Binder design against a DUF7674 protein

The target is a DUF7674 domain-containing protein from Pseudoalteromonas luteoviolacea. Its site is mostly helical, mixes hydrophobic and charged side chains, and extends to the C-terminal tail.

Target sequence: MTSNQVVELVVSKCSLIADKWLEHRAFWGDSVAGVYNDINVVAHYLVELYELGQAGDFEAIFDAVESVLVKAEDEVKTLIIVGLFEDIQNIASHKVFSYEPFEKWLGPISRKYWHDIGVFWEQK

Starting minibinder, 66 residues: MEIEFIELYIKLFFNFVKNTDDEEIIEIFEKAEKLIEEIKETGEFTEEARQELKFKFRAIKYKVEQ

Structure prediction before any mutation:
């Protein structure tokens, strides 16, 4: 699996994101570092959907992400952890609900890395 | 555990750094790499080192996401 396929995987699990994603692609095109920009945009969509109470697809999304993460090579693993998970945590941490609610959709390997991100970025 | 996570960050930023001529980013990456090597050698991950890495990684990640 390639890094670009991670974005497509997440988009494929949620029709609400797919429409926003098509609009994003139509306006902006790809940059040199485009996949991390793309995953940041997806992270914003996910936090917005949660905020609106529209998380119906989240189990399917994060189950698919877990399956990829278990077998991923370092480049894809890095994109999921340092890109997707960290971006969700960073964006959600500025909201009243913060990022802890997302844990309920995470598989065991995802939850381990999700915890590591939190420990690294929070002051201890 | 935290060292494994930090090494993943370094892998992300290595690909960015090798494709850029931004001297500030290259310098930040090299300093982050040296600090990580020191942590691995000493086995000590101090709060001062954590804050320094957080600052450096946030600066690099901001560039990667543009």
């Amino acid at each position: 699996m390639t890094s670009n396929q991670v974005v497509e995987l997440v988009v494929s699990k949620c029709s609400l994101i797919a429409d926003k994603w098509l609009e994003h692609r139509a306006f902006w095109g790809d940059s040199v570092a485009g996949v991390y920009n793309d995953i940041n945009v997806v992270a914003h969509y996910l936090v917005e959907l949660y905020e609106l109470g529209q998380a119906g697809d989240f189990e399917a999304i994060f189950d698919a992400v877990e399956s990829v993460l278990v077998k991923a090579e370092d480049e894809v693993k890095t994109l999921i952890i340092v890109g997707l998970f960290e971006d969700i945590q960073n964006i959600a941490s500025h909201k009243v609900f913060s990022y802890e609610p997302f844990e309920k959709w995470l598989g065991p390997i995802s939850r381990k890395y999700w915890h590591d991100i939190g420990v690294f970025w929070e002051q201890k | 555990m935290e060292i494994e996570f930090i090494e993943l960050y370094i892998k992300l930023f290595f690909n960015f750094v090798k494709n850029t001529d931004d001297e500030e980013i290259i310098e930040i990456f090299e300093k982050a790499e040296k600090l990580i090597e020191e942590i691995k050698e000493t086995g000590e991950f101090t709060e001062e080192a954590r804050q320094e890495l957080k600052f450096k990684f946030r600066a690099i990640k901001y560039k990667v996401e543009q």

The binder's first and third helices face target Tyr36, Ile81, Val82, Ile117, Phe120 and Trp121, along with the acidic Asp74, Glu86 and Asp87. All structures and outcomes here are computed by a model, not measured. Each trial mutates the baseline, the best binder so far, which changes only when a variant beats it.

1. What happens when binder Phe16, a first-helix residue with no steady target contact, is changed to Gln? The variant is far less likely to bind, by the model, and cannot be placed reliably on the target. The ring may support the binder's own fold in a way a polar amide cannot.

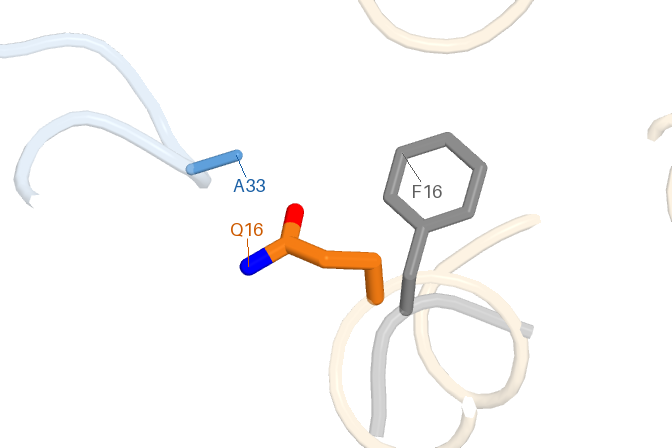
Phe16 to Gln laid onto the earlier pose near target Ala33, with the old side chain gray, the new one orange and the target blue. Only one of the repeated predictions is pictured each time, with dashes for its possible hydrogen bonds; the text counts only contacts that most of the models share.

2. What about Glu47 to Lys with Lys54 to Asn, both in the third helix? Glu47 grazes target Gln123 and Lys124, while Lys54 lies against target Phe120 and Trp121 and hydrogen-bonds to the latter's backbone. The model finds binding less likely and gives no dependable pose. Asn may be too short to replace Lys54, but the mutations are not tested separately.

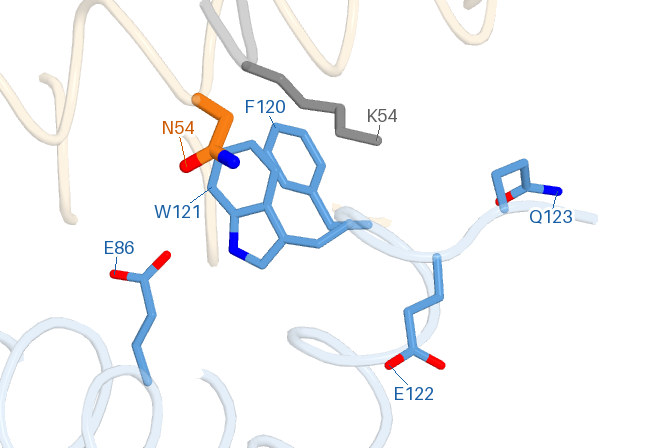
Lys54 to Asn, with target Glu86, Phe120, Trp121 and Gln123.

3. How does Lys54 to Ile fare alongside Lys61 to Thr? Lys54 rests on target Phe120 and Trp121; Lys61, further along the third helix, forms salt bridges with target Glu86 and Asp87 and a hydrogen bond to the Val82 backbone. Predicted binding becomes far less likely, with no trustworthy pose. Short, uncharged side chains presumably cannot replace these bonds, though either mutation could be responsible.

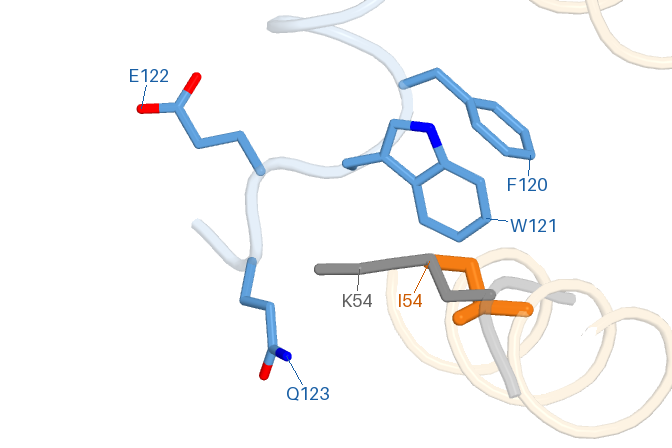
Lys54 to Ile beside target Phe120, Trp121, Glu122 and Gln123.

4. What if Phe5 goes to Asn and Lys61 to His? Phe5, in the first helix, touches target Ile81, Ile117 and Phe120, while Lys61 pairs with target Glu86 and Asp87. By the model, this variant is far less likely to bind. Its placement is uncertain. Asn probably suits the hydrophobic patch poorly, and mostly neutral His the acids, but their shares are unknown.

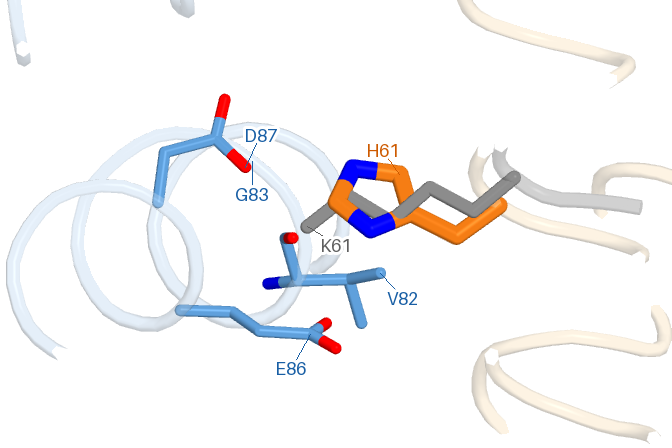
Lys61 to His near target Val82, Gly83, Glu86 and Asp87.

5. What does Phe5 to Met do on its own, at the patch formed by target Ile81, Ile117 and Phe120? It makes binding less likely in the model. Met keeps target Ile117 and Phe120 but trades Ile81 for Asp116, and binder Lys54 and Lys61 lose their hydrogen bonds to the target backbone. A flexible side chain may seat the helix less firmly.

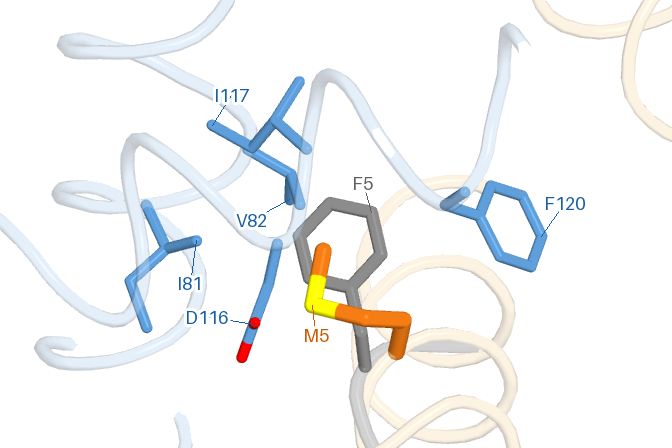
Phe5 to Met among target Ile81, Asp116, Ile117 and Phe120.

6. Binder Arg58, in the third helix, leans on target Trp121, so what follows from Arg58 to Asp? The design is computed to be less likely to bind. Asp sits near target Glu86, the pose shifts, and binder Lys54 and Phe57 leave target Phe120. Repulsion between the acids plausibly outweighs the new contacts that form elsewhere.

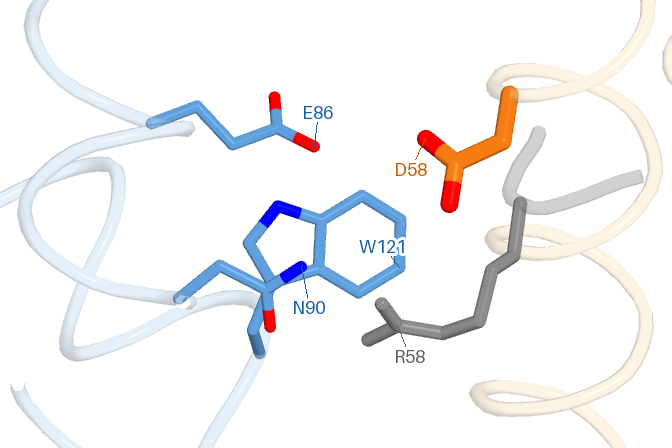
Arg58 to Asp with target Glu86, Asn90 and Trp121.

7. How does Phe5 to Leu suit the surface of target Ile81, Ile117 and Phe120? The variant is more likely to bind, by the model, and becomes the baseline. Leu keeps target Ile117 and Phe120, binder Leu8 takes up target Ile81, and binder Arg58 gains a salt bridge to target Glu86. A compact, branched side chain may let its neighbors settle better than Phe or Met does.

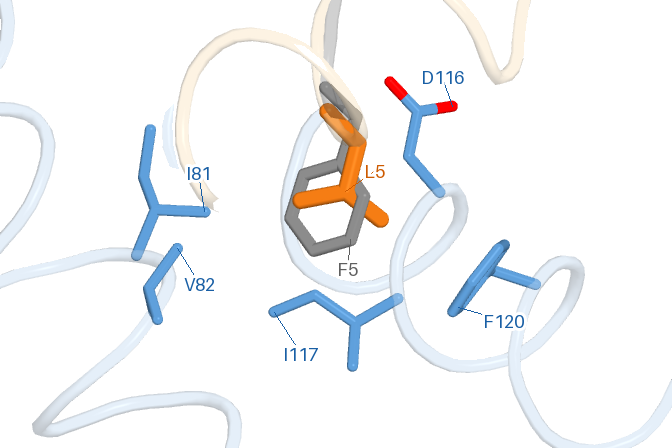
Phe5 to Leu among target Ile81, Ile117 and Phe120.

8. With Leu5 in the binder, what comes of Phe16 to Gln, at a position still without steady target contact? The model rates binding far less likely. Gln makes no lasting contact either, yet binder Arg58 loses target Glu86 and binder Lys61 loses target Val82. Such distant effects again suggest a structural role for Phe16.

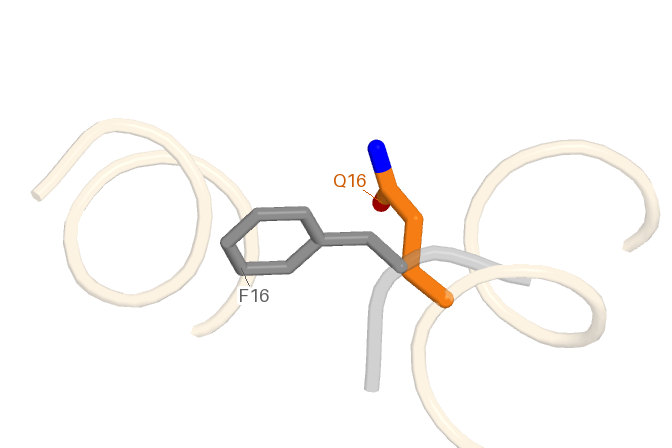
Phe16 to Gln, with no target residue near enough to draw.

9. Does it matter if Leu8, lying against target Ile81 from the first helix, changes to its isomer Ile? It does: binding is predicted to be less likely. Ile touches target Thr78 instead, and the bridge from binder Arg58 to target Glu86 disappears. Branching nearer the backbone may steer the side chain away from Ile81.

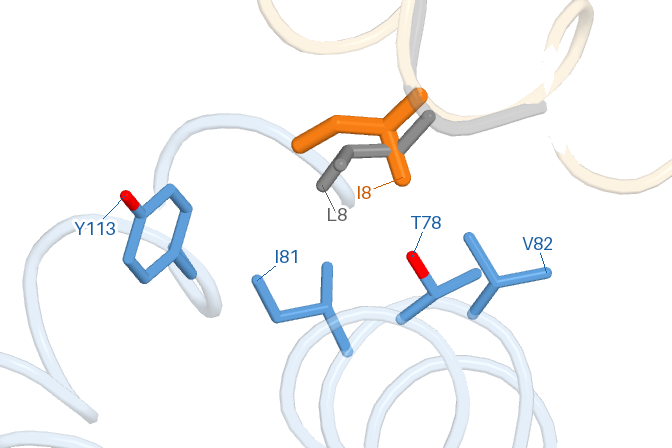
Leu8 to Ile near target Thr78, Ile81, Val82 and Tyr113.

10. What about Arg58 to Tyr, where Arg now meets both Glu86 and Trp121 of the target? This design is far less likely to bind, according to the model. Tyr retains Trp121 but cannot form the salt bridge, and binder Lys61 and Val64 lose target Val82 and Tyr36, respectively. Together with the Asp result, this suggests that positive charge matters here.

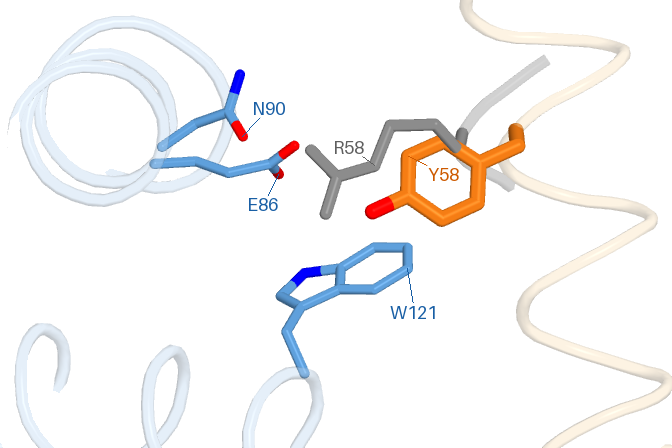
Arg58 to Tyr with target Glu86, Asn90 and Trp121.

11. Binder Lys11, in the first helix, forms a salt bridge with target Asp74, so what does Lys11 to Glu do? By the model, it makes binding more likely, and it joins Leu5 in the baseline. Glu has no steady target contact, and binder Arg50 loses its contact with target Gln123. The contacts do not explain this gain.

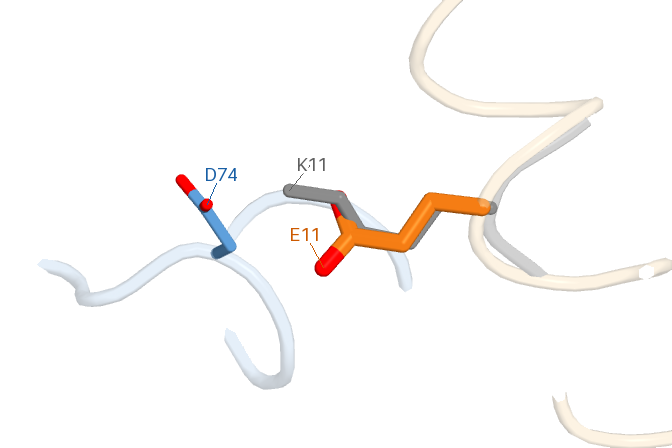
Lys11 to Glu near target Asp74.

12. What is the effect of Arg50 to Gln, at a third-helix position that only brushes target Phe120? Modelled binding becomes far less likely. Gln just reaches target Gln123, and binder Lys54 gains a hydrogen bond to the backbone of target Phe120. These small changes leave so large a drop unexplained.

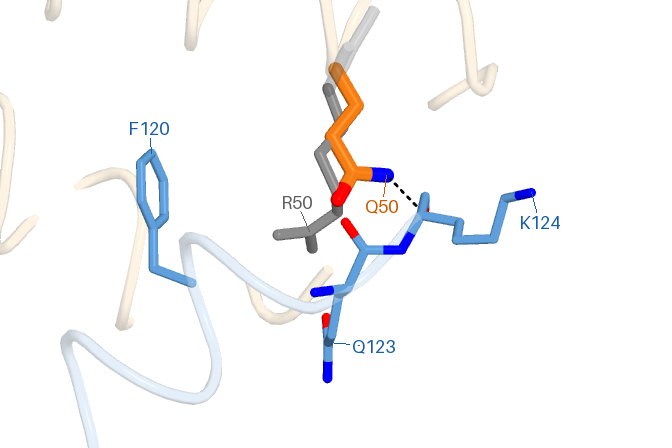
Arg50 to Gln beside target Phe120, Gln123 and Lys124.

13. How do Glu2 to Asn and Glu47 to Lys fare together? Glu2, in the binder's opening loop, rests on target Phe120, while Glu47 has no steady partner on the target. The model finds the variant more likely to bind, and both mutations enter the baseline. Asn2 skims target Asp116, Lys47 meets target Lys124, and binder Arg50 hydrogen-bonds to that residue's backbone. A closer hold on the tail may help, though neither mutation can claim the credit alone.

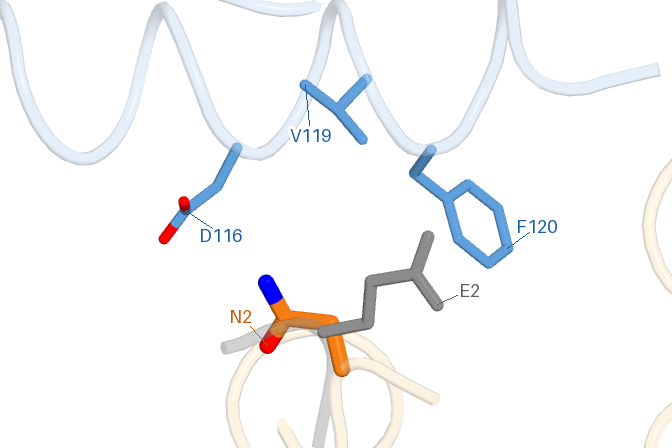
Glu2 to Asn near target Asp116, Val119 and Phe120.

14. What if Leu12, which touches target Tyr36 from the first helix, changes to Phe? Binding is far less likely, the model predicts. Phe keeps Tyr36 and adds target Thr78 and Val82, so the contacts alone do not explain the loss. The rigid ring may be too bulky for this spot.

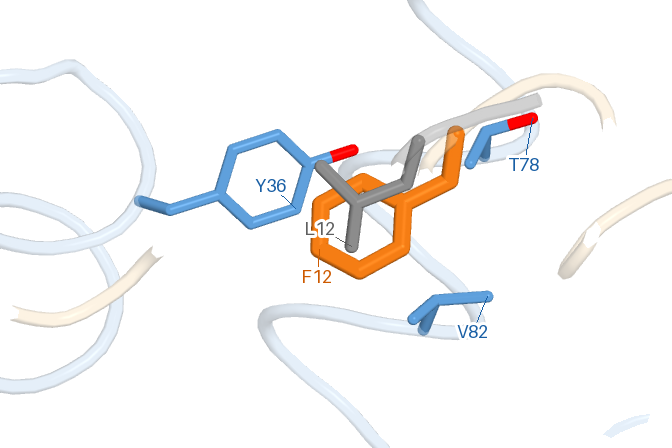
Leu12 to Phe among target Tyr36, Thr78 and Val82.

15. Binder Leu5 now lies against target Asp116, Ile117 and Phe120, so how does Leu5 to Met compare? It is far less likely to bind, by the model. Met touches the same residues, but distant binder Glu65 loses target Asn37 and Asn40. As in trial 5, Met may alter how the whole binder sits.

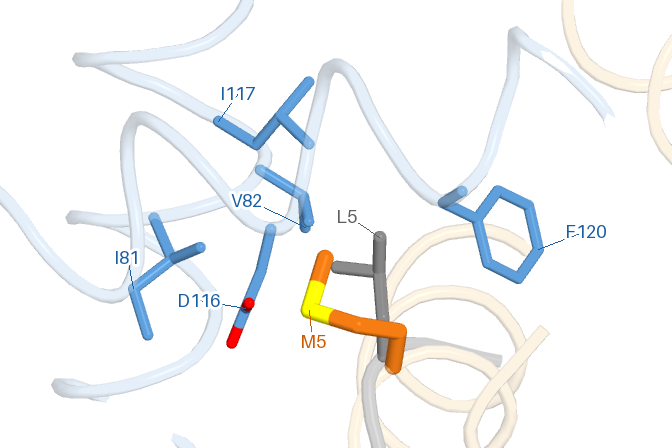
Leu5 to Met among target Asp116, Ile117 and Phe120.

16. What results from Lys61 to Ala with Glu65 to Asn? Lys61 bridges to target Glu86 and Asp87; Glu65, late in the third helix, contacts target Tyr36, Asn37 and Asn40 and sits near the like-charged Asp87. The prediction is that binding is far less likely, and no reliable pose emerges. Losing the lysine's bridges probably outweighs any relief of repulsion, although Lys61 is never changed alone.

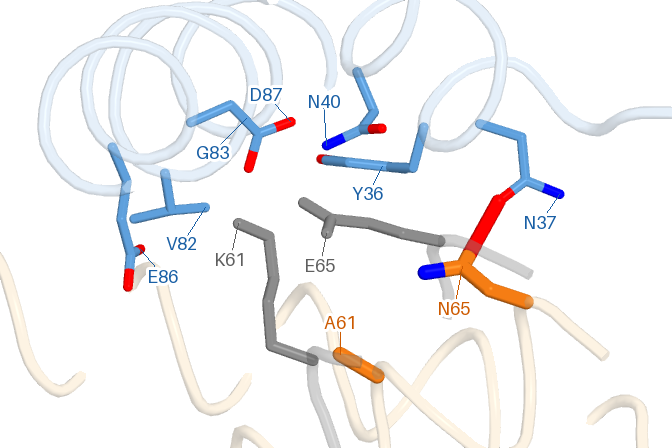
Lys61 to Ala and Glu65 to Asn, with target Tyr36, Asn37, Glu86 and Asp87.

17. What happens with Leu8 to Trp, at the contact with target Ile81? The model makes this variant far less likely to bind. Trp spreads over target Ile81, Tyr113, Asp116 and Ile117, but the binder shifts, and its Glu4 loses salt bridges to target Lys77 and Lys112 and a hydrogen bond to Tyr113. The large ring seems to displace that polar network.

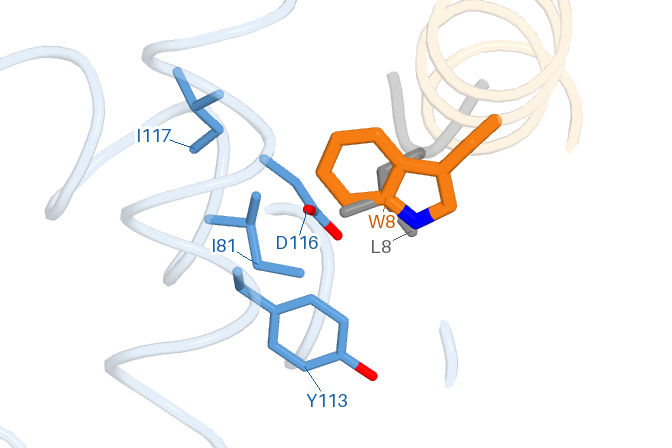
Leu8 to Trp, with the old binder laid onto the new pose near target Ile81, Tyr113, Asp116 and Ile117.

18. How does Leu8 to Ile fare on the present baseline, where Leu still touches target Ile81? Binding is less likely, by the model. Ile again turns to target Thr78, the pose moves, binder Glu4 loses its bridge to target Lys77, and binder Arg50 loses contacts with the target's tail. Leucine's shape appears to fit better than either Ile or Trp.

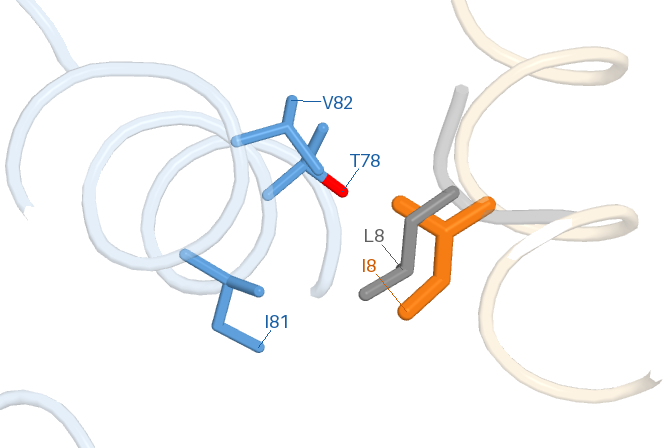
Leu8 to Ile near target Thr78, Ile81 and Val82.

The best design is that of trial 13, carrying Glu2 to Asn, Phe5 to Leu, Lys11 to Glu and Glu47 to Lys. By the model, it is far more likely to bind than the start, and its interface is predicted with confidence.

Final sequence: MNIELIELYIELFFNFVKNTDDEEIIEIFEKAEKLIEEIKETGEFTKEARQELKFKFRAIKYKVEQ

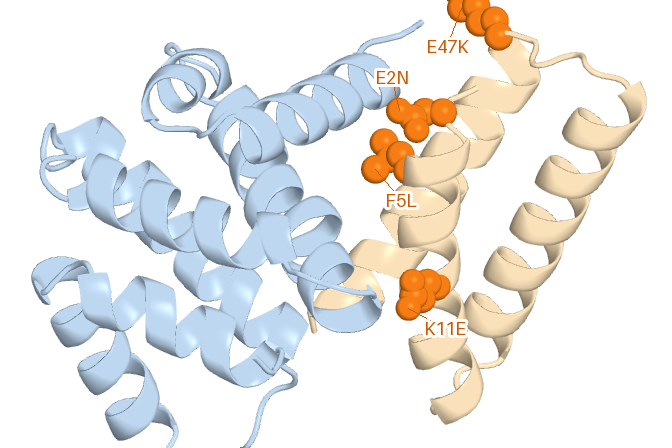
The final complex, with the target pale blue, the binder pale orange and the side chains that differ from the start as orange spheres.

What, then, does this target want? In the binder's first helix, the predictions favor leucines: Leu5 against target Ile117 and Phe120, Leu8 against target Ile81, and Leu12 against target Tyr36. Binder Glu4 pairs with target Lys77 and Lys112, and binder Tyr9 hydrogen-bonds to target Glu86 and Trp121, though neither is tested by mutation.

In the third helix, the predictions favor long, positive side chains: binder Arg58 and Lys61 at the acidic patch of target Glu86 and Asp87, Lys54 along target Phe120 and Trp121, and Lys47 and Arg50 at the target's tail. The evidence for these lysines comes only from paired mutations. Binder position 11 prefers Glu to Lys, even at the cost of a salt bridge.

The predictions argue against Met at binder position 5, Ile or Trp at 8, Phe at 12, Gln at 50 and Asp or Tyr at 58. They also favor keeping binder Phe16, although it makes no steady contact with the target.